An arginine stands on one helix of the target, a bacterial phosphoribosylpyrophosphate synthetase, in the company of small nonpolar side chains, a glutamate and a glutamine. The rest of the site consists of neighbouring strands and of loops rich in acidic residues. The binder is a nanobody, numbered sequentially along its chain, as is the target. All structures and binding effects here come from a computer model, and none has been measured.

The target sequence is: MSIHAYRTVAEAVRALEQRGFTANFELIGKTFRAVESGKTFAPGDLTIVEHHRFEGASDPEELAVVYAIQAKDGTRGTLVDAYGVYANPDLSAFLKDVSIQEDRAA

The starting nanobody is: QVQLVESGGGLVQSGDSLRLSCTASGRISGLLYMGWYRQAPGKRRELVADITKDDNTEYADSVKGRFTISRDNTKDTVYLQMNSLKPEDTAVYYCNALSLKYSRKYWGKGTQVTVSS

In silico complex, binder last:
């Protein structure tokens, strides 16, 4: 996992979509869902496959992590998790229980 | 609930110009970028151009030098000026936006651009 692969959040999201992570995940209230299907997921249903961190190089407000996420039902999508001024504590709490894929097989 | 509305599409001749616009139906707090994707028949949706809240732009190689993305001062509207159009530019053009505050991507319904030879 490397943050130098993408210069911006937009570039990362675009690249992940081209790699098959086409669903749009969001947390609304305390409910995590894929926007297109409306299907909801618990943290145990999800695995973070990779992430890309943006530390405000072009703008202090662009503080975010872009996640590529695989769900147990086969859904693959992206999630943008802001930190700093736009941090979402509910999303941060949700993500603490989501599994992160390890690179041991590499 | 924010909706993106595209306009400006149509049928034109090779070499012509078109200007697309996209307006958000409400304020998008925490807007990070707006932009344009396109999807031609039988092809995957691809980035055309995007512009961040700080006016940083990105373009697909196939449109560099011909297309220009811009936004108005309110950040509620983005434009795509398309010059020297080619039949290969024929596609449905979709407006797109990302809000960091809501961790949400927004998509418009698309506007058809058809370039005849």
């Amino acid at each position: 996992m490397s943050i130098h692969a993408y210069r911006t959040v937009a570039e990362a999201v675009r690249a992940l979509e081209q790699r098959g992570f086409t669903a749009n995940f969001e947390l609304i209230g305390k409910t995590f869902r894929a926007v297109e299907s409306g299907k909801t997921f618990a943290p145990g249903d999800l695995t973070i496959v990779e992430h890309h961190r943006f530390e405000g190089a072009s703008d202090p407000e662009e503080l975010a992590v872009v996640y590529a996420i695989q769900a147990k039902d086969g859904t693959r999508g992206t999630l943008v998790d802001a930190y700093g001024v736009y941090a979402n504590p509910d999303l941060s709490a949700f993500l603490k229980d989501v599994s992160i894929q390890e690179d041991r097989a590499a | 609930q924010v909706q993106l509305v595209e306009s400006g599409g149509g049928l034109v001749q090779s070499g012509d110009s078109l200007r697309l616009s996209c307006t958000a139906s409400g304020r998008i707090s925490g807007l990070l970028y707006m932009g344009w994707y396109r999807q031609a028949p039988g092809k995957r949706r691809e980035l055309v151009a995007d512009i961040t809240k700080d006016d940083n732009t990105e373009y697909a190689d196939s449109v560099k030098g011909r297309f220009t993305i811009s936004r108005d001062n309110t950040k509620d509207t983005v434009y795509l000026q398309m010059n020297s159009l080619k039949p290969e530019d024929t596609a449905v053009y979709y407006c797109n936006a990302l809000s960091l505050k809501y961790s949400r991507k927004y998509w418009g319904k698309g506007t058809q651009v058809t370039v005849s030879s």

The model cannot place this nanobody on the target with confidence. Each mutant is built on the best design so far, called the baseline, and compared with it. Mutations are always in the binder.

Glu58Tyr, in CDR2, is predicted to boost binding. The nanobody now has a well-defined position, with its Tyr58 lying against the target's Arg14 and hydrogen bonding to the target's Gln18. Tyrosine plausibly suits this spot because its ring offers a broad face to the long arginine side chain while its hydroxyl can reach a polar partner. This mutant becomes the baseline.

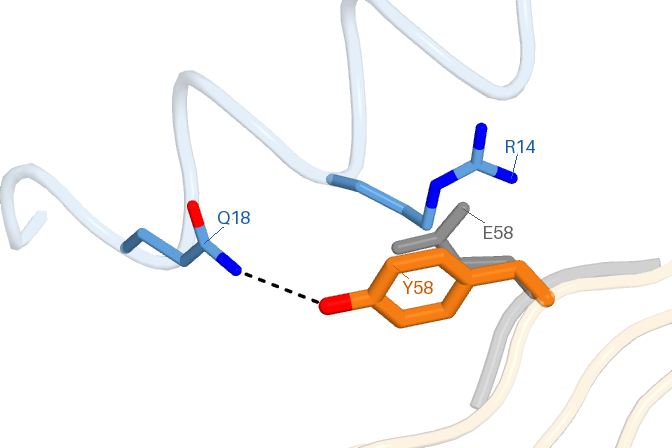
Glu58Tyr beside the target's Arg14 and Gln18, with the old binder laid onto the new pose, the old side chain in gray, the new one in orange and target residues in blue. Only one of the repeated predictions is pictured each time, with dashes for its possible hydrogen bonds; the discussion ignores those that don't recur across predictions.

With Tyr58Ile, computed binding goes down. Isoleucine still touches the target's Arg14, but it has no polar group for Gln18, and the binder's Lys53 also stops resting on the target's Asp59. A nonpolar contact with the arginine seems to supply only part of what tyrosine does, so Tyr58 stays.

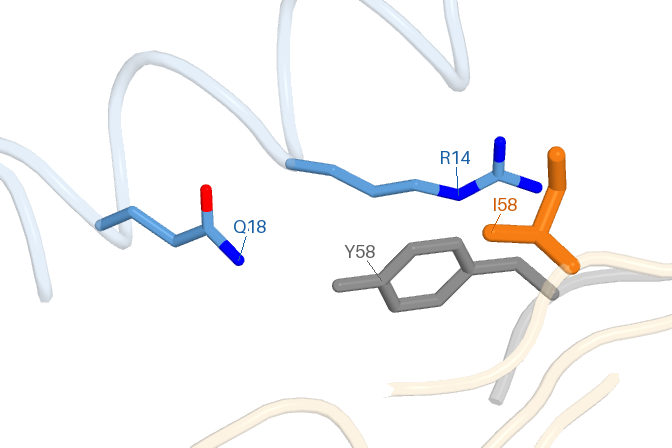
Tyr58Ile, shown with the target's Arg14 and Gln18.

Lys101Arg, in CDR3, leaves predicted binding about the same. Both side chains lie against the target's Tyr86, as long, positively charged residues often do with aromatic rings. The binder's Leu100 loses touch with the target's Ala64, at no evident cost. The baseline keeps its lysine.

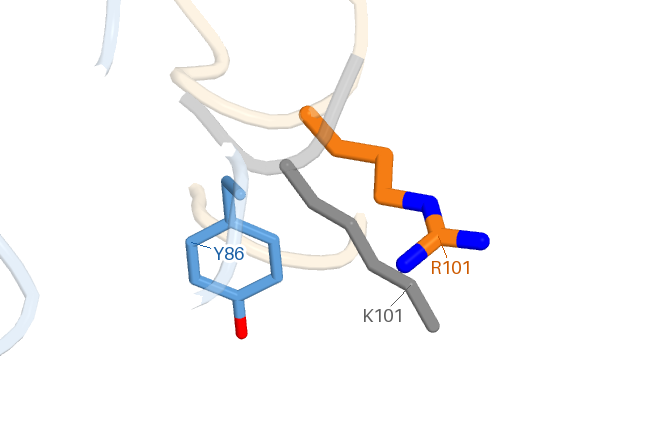
Lys101Arg next to the target's Tyr86.

Tyr58Pro underperforms in silico. Like isoleucine, proline keeps contact with the target's Arg14 and gives up the hydrogen bond to Gln18. Its compact ring has neither the reach nor the hydroxyl of tyrosine, which probably accounts for the decline, and the mutation is dropped.

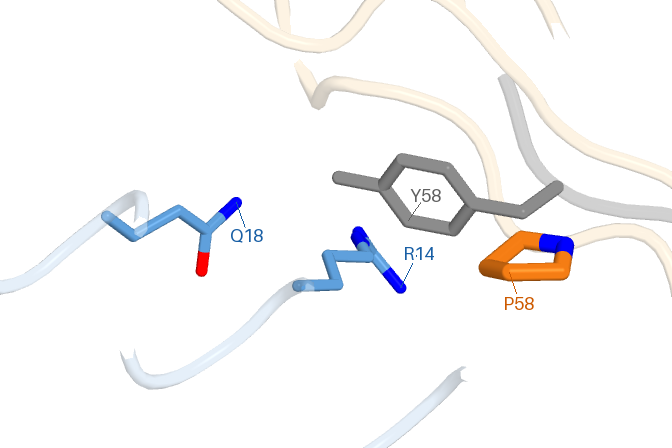
Tyr58Pro near Arg14 and Gln18 of the target.

A mutant combining Lys53Gly in CDR2 with Leu100Phe in CDR3 is far less likely to bind, by the model. No reliable placement remains. In the baseline, Lys53 forms a salt bridge with the target's Asp59, and Leu100 nestles among the target's Glu62, Ala64, Ala82 and Tyr86. Losing the charge could matter, as could crowding the leucine's niche with a ring, but this pair cannot separate the two.

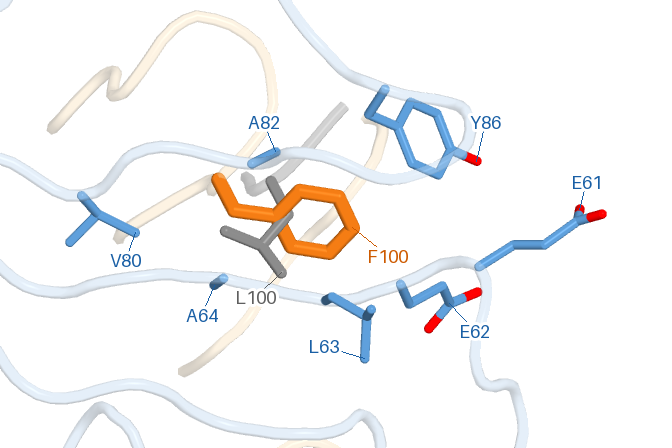
Leu100Phe amid target residues including Glu62, Ala64, Ala82 and Tyr86.

Leu100Gln, on its own, is predicted to diminish binding sharply. The model again fails to settle on a complex. Glutamine is close to leucine in size, so the likely trouble is chemical: its amide needs hydrogen-bond partners, and the methyl groups of the target's Ala64 and Ala82 offer none. Leu100 is retained.

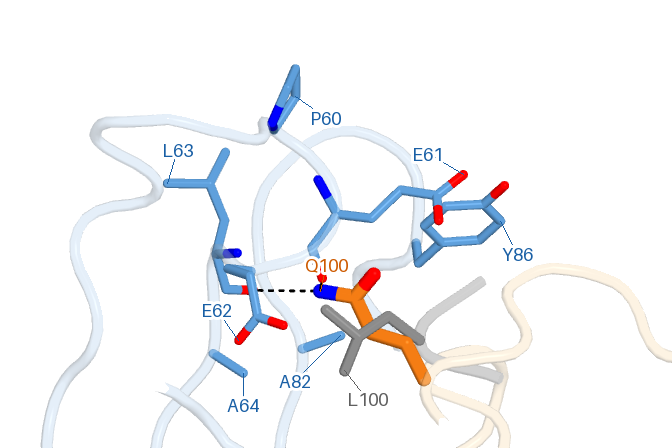
Leu100Gln with the surrounding target residues, among them Glu62, Ala64, Ala82 and Tyr86.

After Leu98Ser, also in CDR3, computed binding is essentially unchanged. Leucine rests on the target's Val80, which serine only grazes. Elsewhere, the binder's Tyr33 picks up the target's Val9, while its Lys53 loses close contact with Asp59. Either these shifts balance out or the valine contact contributes little. The baseline remains as it is.

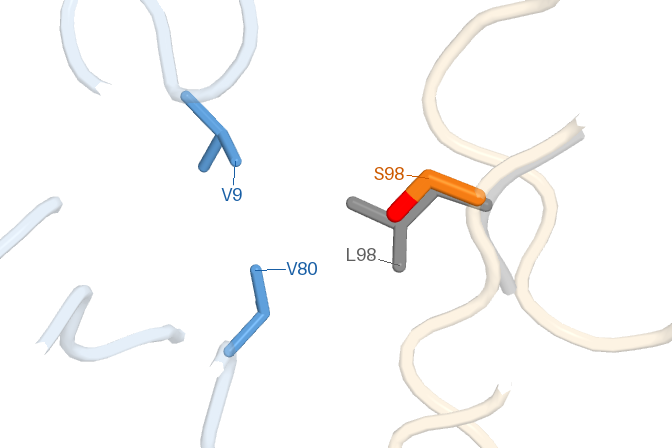
Leu98Ser, with the target's Val9 and Val80.

Leu100Tyr is less likely to bind, by the model. The leucine's contacts with the target's Glu62, Ala64, Ala82 and Tyr86 give way to an uncertain arrangement. Tyrosine is both bulkier and more polar, so this result and that of glutamine suggest a niche suited to a medium-sized aliphatic side chain. The mutation is not kept.

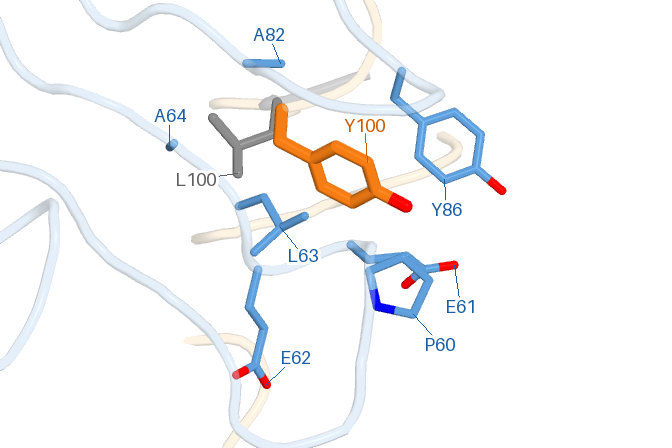
Leu100Tyr in the region of the target's Glu62, Ala64, Ala82 and Tyr86.

Lys105Arg, in CDR3, outperforms the baseline in silico. Old and new side chains both touch the target's Asn24 and hydrogen bond to it, and the binder's Tyr33 gains contact with the target's Val9. Arginine's flat guanidinium group offers more ways to donate hydrogen bonds, although such similar contacts do not really explain the gain. Arg105 is carried forward.

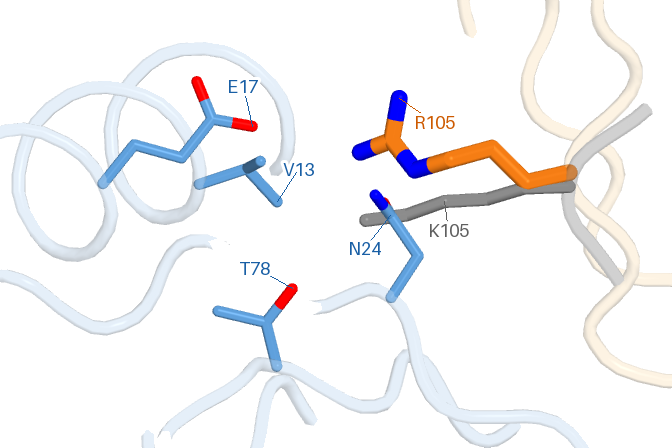
Lys105Arg near the target's Val13, Glu17, Asn24 and Thr78.

When Gly30Ala, Leu31Phe and Tyr33Phe enter CDR1 together, computed binding goes up. Position 30 gives up a backbone hydrogen bond to the target's Tyr86, and position 31 has no lasting contact before or after. Phe33 keeps the tyrosine's contacts with the target's Val9 and Ala10 and adds Val13, a nonpolar patch that may welcome a ring without a hydroxyl.

Farther away, the binder's Arg45 forms a salt bridge with the target's Glu36 and its Arg104 meets Ile28, while Leu100 leaves the target's Tyr86 and Arg105 lies less closely against Asn24. No single mutation can take the credit, and all three join the baseline.

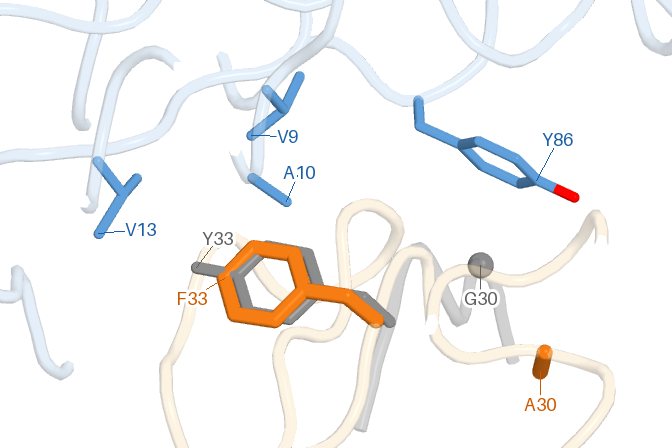
Tyr33Phe and Gly30Ala, with the target's Val9, Ala10, Val13 and Tyr86.

Leu100Gly makes computed binding fall steeply. Leucine sits against the target's Glu62, Ala64 and Ala82, whereas glycine merely brushes Ala82 and Tyr86, and the nanobody shifts. Its Lys53 trades a salt bridge with the target's Glu62 for one with Glu61, and its Ser103 hydrogen bonds to the backbone of Ala82. These new polar links apparently cannot make up for an empty niche, so leucine stays.

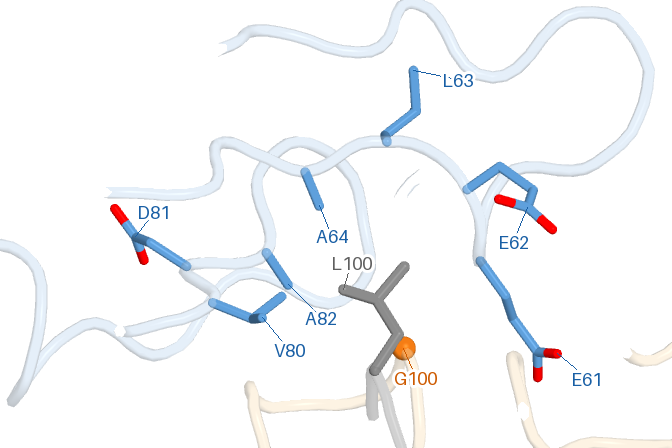
Leu100Gly among target residues including Glu62, Ala64 and Ala82.

Leu98Arg is predicted to diminish binding greatly. The contact with the target's Val80 is gone, along with any dependable placement of the nanobody. Since serine was tolerated in an earlier baseline, losing the leucine is unlikely to be the whole cause. More probably, a long, charged side chain is hard to accommodate beside the valine.

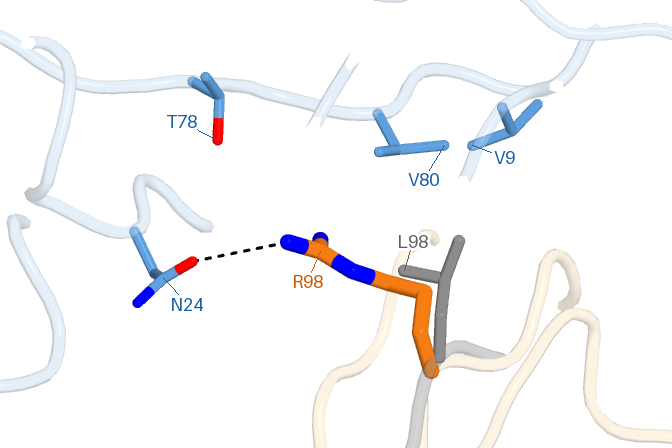
Leu98Arg near the target's Val9, Asn24, Thr78 and Val80.

Tyr58Ser underperforms by a wide margin in silico. Serine hydrogen bonds to the target's Arg14 but no longer lies along it. In this baseline, tyrosine's steady contact is with the arginine alone, so the result suggests that covering that side chain is worth more than a small polar link to it. Tyr58 remains.

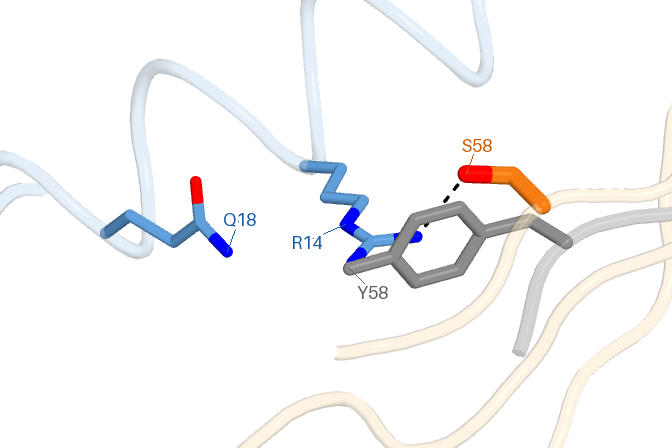
Tyr58Ser alongside the target's Arg14 and Gln18.

Phe33Tyr, Tyr58Glu and Arg105Gln together give a mutant that is much less likely to bind, by the model. Of the target's Val9, Ala10 and Val13, the restored Tyr33 touches only the alanine. Glu58 stays against the target's Arg14 and adds a salt bridge to it. Gln105 still hydrogen bonds to Asn24 but, being neutral, cannot keep the salt bridge that the baseline's Arg105 makes with the target's Glu17.

The binder's Arg45 also parts from Glu36, and its Lys53 moves from Glu62 to Glu61. Blame cannot be assigned among so many changes, and none of the mutations is kept.

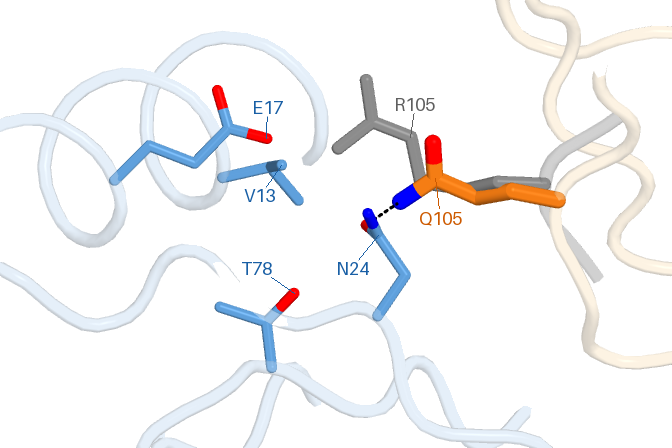
Arg105Gln, with the target's Val13, Glu17, Asn24 and Thr78.

With Tyr58Asp alone, computed binding drops a long way. Aspartate touches the target's Arg14 and forms a salt bridge with it, yet the binder's Phe33 loses the target's Val13 and its Lys53 loses close contact with Glu62. The binder's Asp50 already pairs with Arg14, so a second acid may add little while sacrificing the ring. An opposite charge is not automatically the best partner for an arginine.

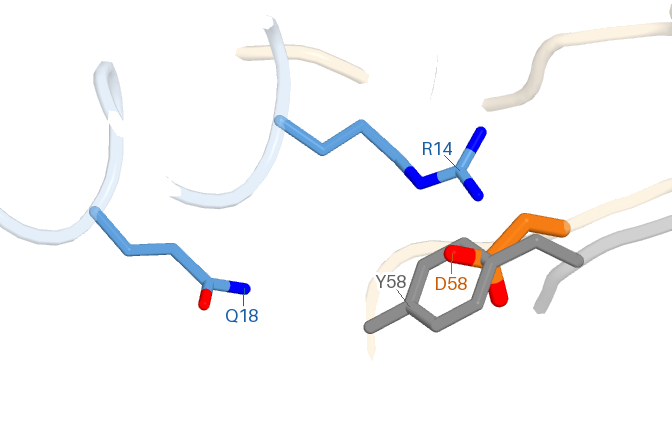
Tyr58Asp facing the target's Arg14 and Gln18.

Leu98Pro with Ser103Pro is predicted to diminish binding severely. The model no longer finds a convincing complex. Before the change, Leu98 rests on the target's Val80, and Ser103 only skims the target's Val80, Asp81, Ala82 and Leu91. Proline restricts the backbone and removes an amide hydrogen, so either mutation, or both, may distort CDR3. Both are discarded.

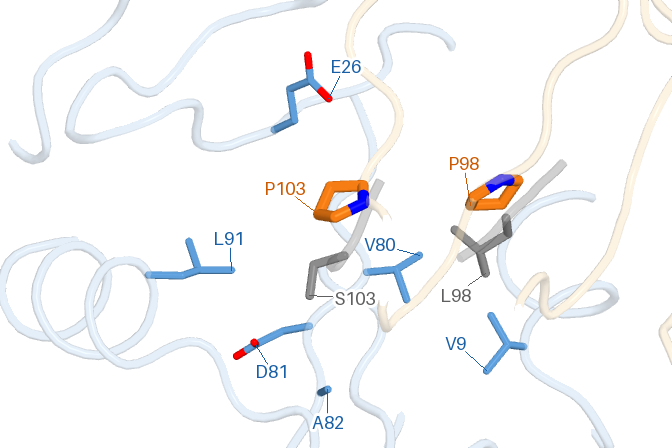
Ser103Pro and Leu98Pro near target residues including Val80, Asp81, Ala82 and Leu91.

The combination of Leu32Asn, Asp50Glu and Tyr58Ser underperforms heavily in silico. Its position on the target is unresolved. In the baseline, Leu32 touches the target's Val9 and Glu62, Asp50 makes its salt bridge with Arg14, and Tyr58 covers that same arginine. Tyr58Ser is very costly by itself in the model, so this mutant says little about the other two mutations, and the baseline stands.

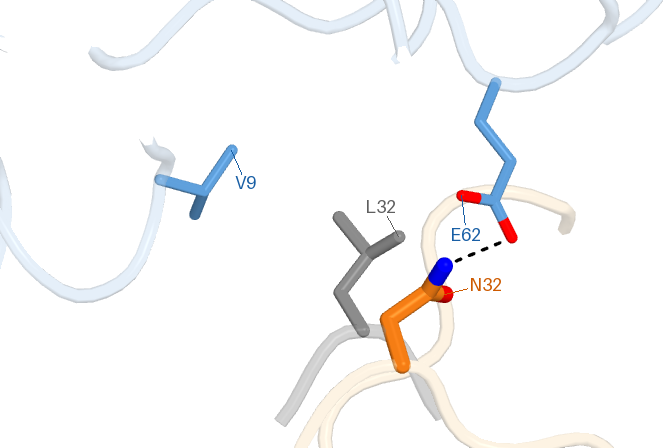
Leu32Asn beside the target's Val9 and Glu62.

Lys53Arg with Leu98Phe is more likely to bind, by the model. Where the lysine pairs with the target's Glu62, arginine forms salt bridges with Asp59 and Glu61, as its broad charged tip is well shaped to do. Phe98 keeps the contact with the target's Val80, showing that an uncharged ring can fit there. The binder's Leu100 regains Tyr86 but loses Ala64, Phe33 loses Val13, and Arg104 leaves Ile28. The contribution of each mutation is unknown, and both are carried forward.

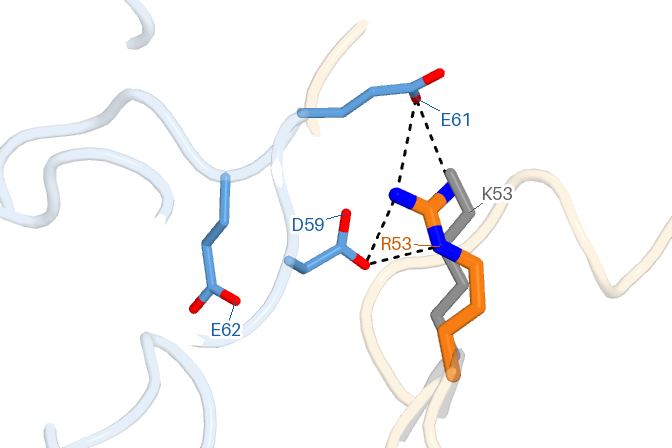
Lys53Arg with the target's Asp59, Glu61 and Glu62.

That mutant is the best design overall. It carries Gly30Ala, Leu31Phe, Tyr33Phe, Lys53Arg, Glu58Tyr, Leu98Phe and Lys105Arg, has a confidently modelled interface, and far outperforms the starting nanobody in silico.

Its sequence is: QVQLVESGGGLVQSGDSLRLSCTASGRISAFLFMGWYRQAPGKRRELVADITRDDNTYYADSVKGRFTISRDNTKDTVYLQMNSLKPEDTAVYYCNAFSLKYSRRYWGKGTQVTVSS

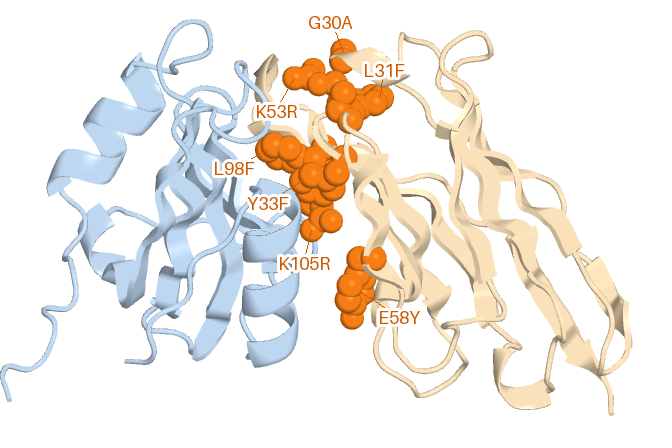
The whole final complex, with the target in pale blue, the binder in pale orange and side chains that differ from the start as orange spheres.

The predictions favor a binder that meets the target's Arg14 with both a ring and an acid: Tyr58 lies along it and reaches Gln18, while Asp50 supplies the salt bridge and the framework's Leu47 adds nonpolar contact. They also favor leucine at binder position 100, against the target's Glu62, Ala82 and Tyr86. Positions 58 and 100 have the clearest support from single mutations. With less direct evidence, nonpolar Leu32 and Phe33 suit the surface around the target's Val9, and an uncharged residue at position 98 suits Val80.

Around these contacts, the model favors positive side chains facing the target's acids: Arg53 at Asp59 and Glu61, Arg105 at Glu17 and the polar Asn24, Arg104 at Glu26, and Arg45 at Glu36. The binder's Tyr37 also hydrogen bonds to Glu17, and either lysine or arginine at position 101 serves against Tyr86. The predictions argue against small, aliphatic or acidic replacements for Tyr58, against polar, aromatic or absent side chains at position 100, against arginine at position 98, and against prolines placed together at positions 98 and 103.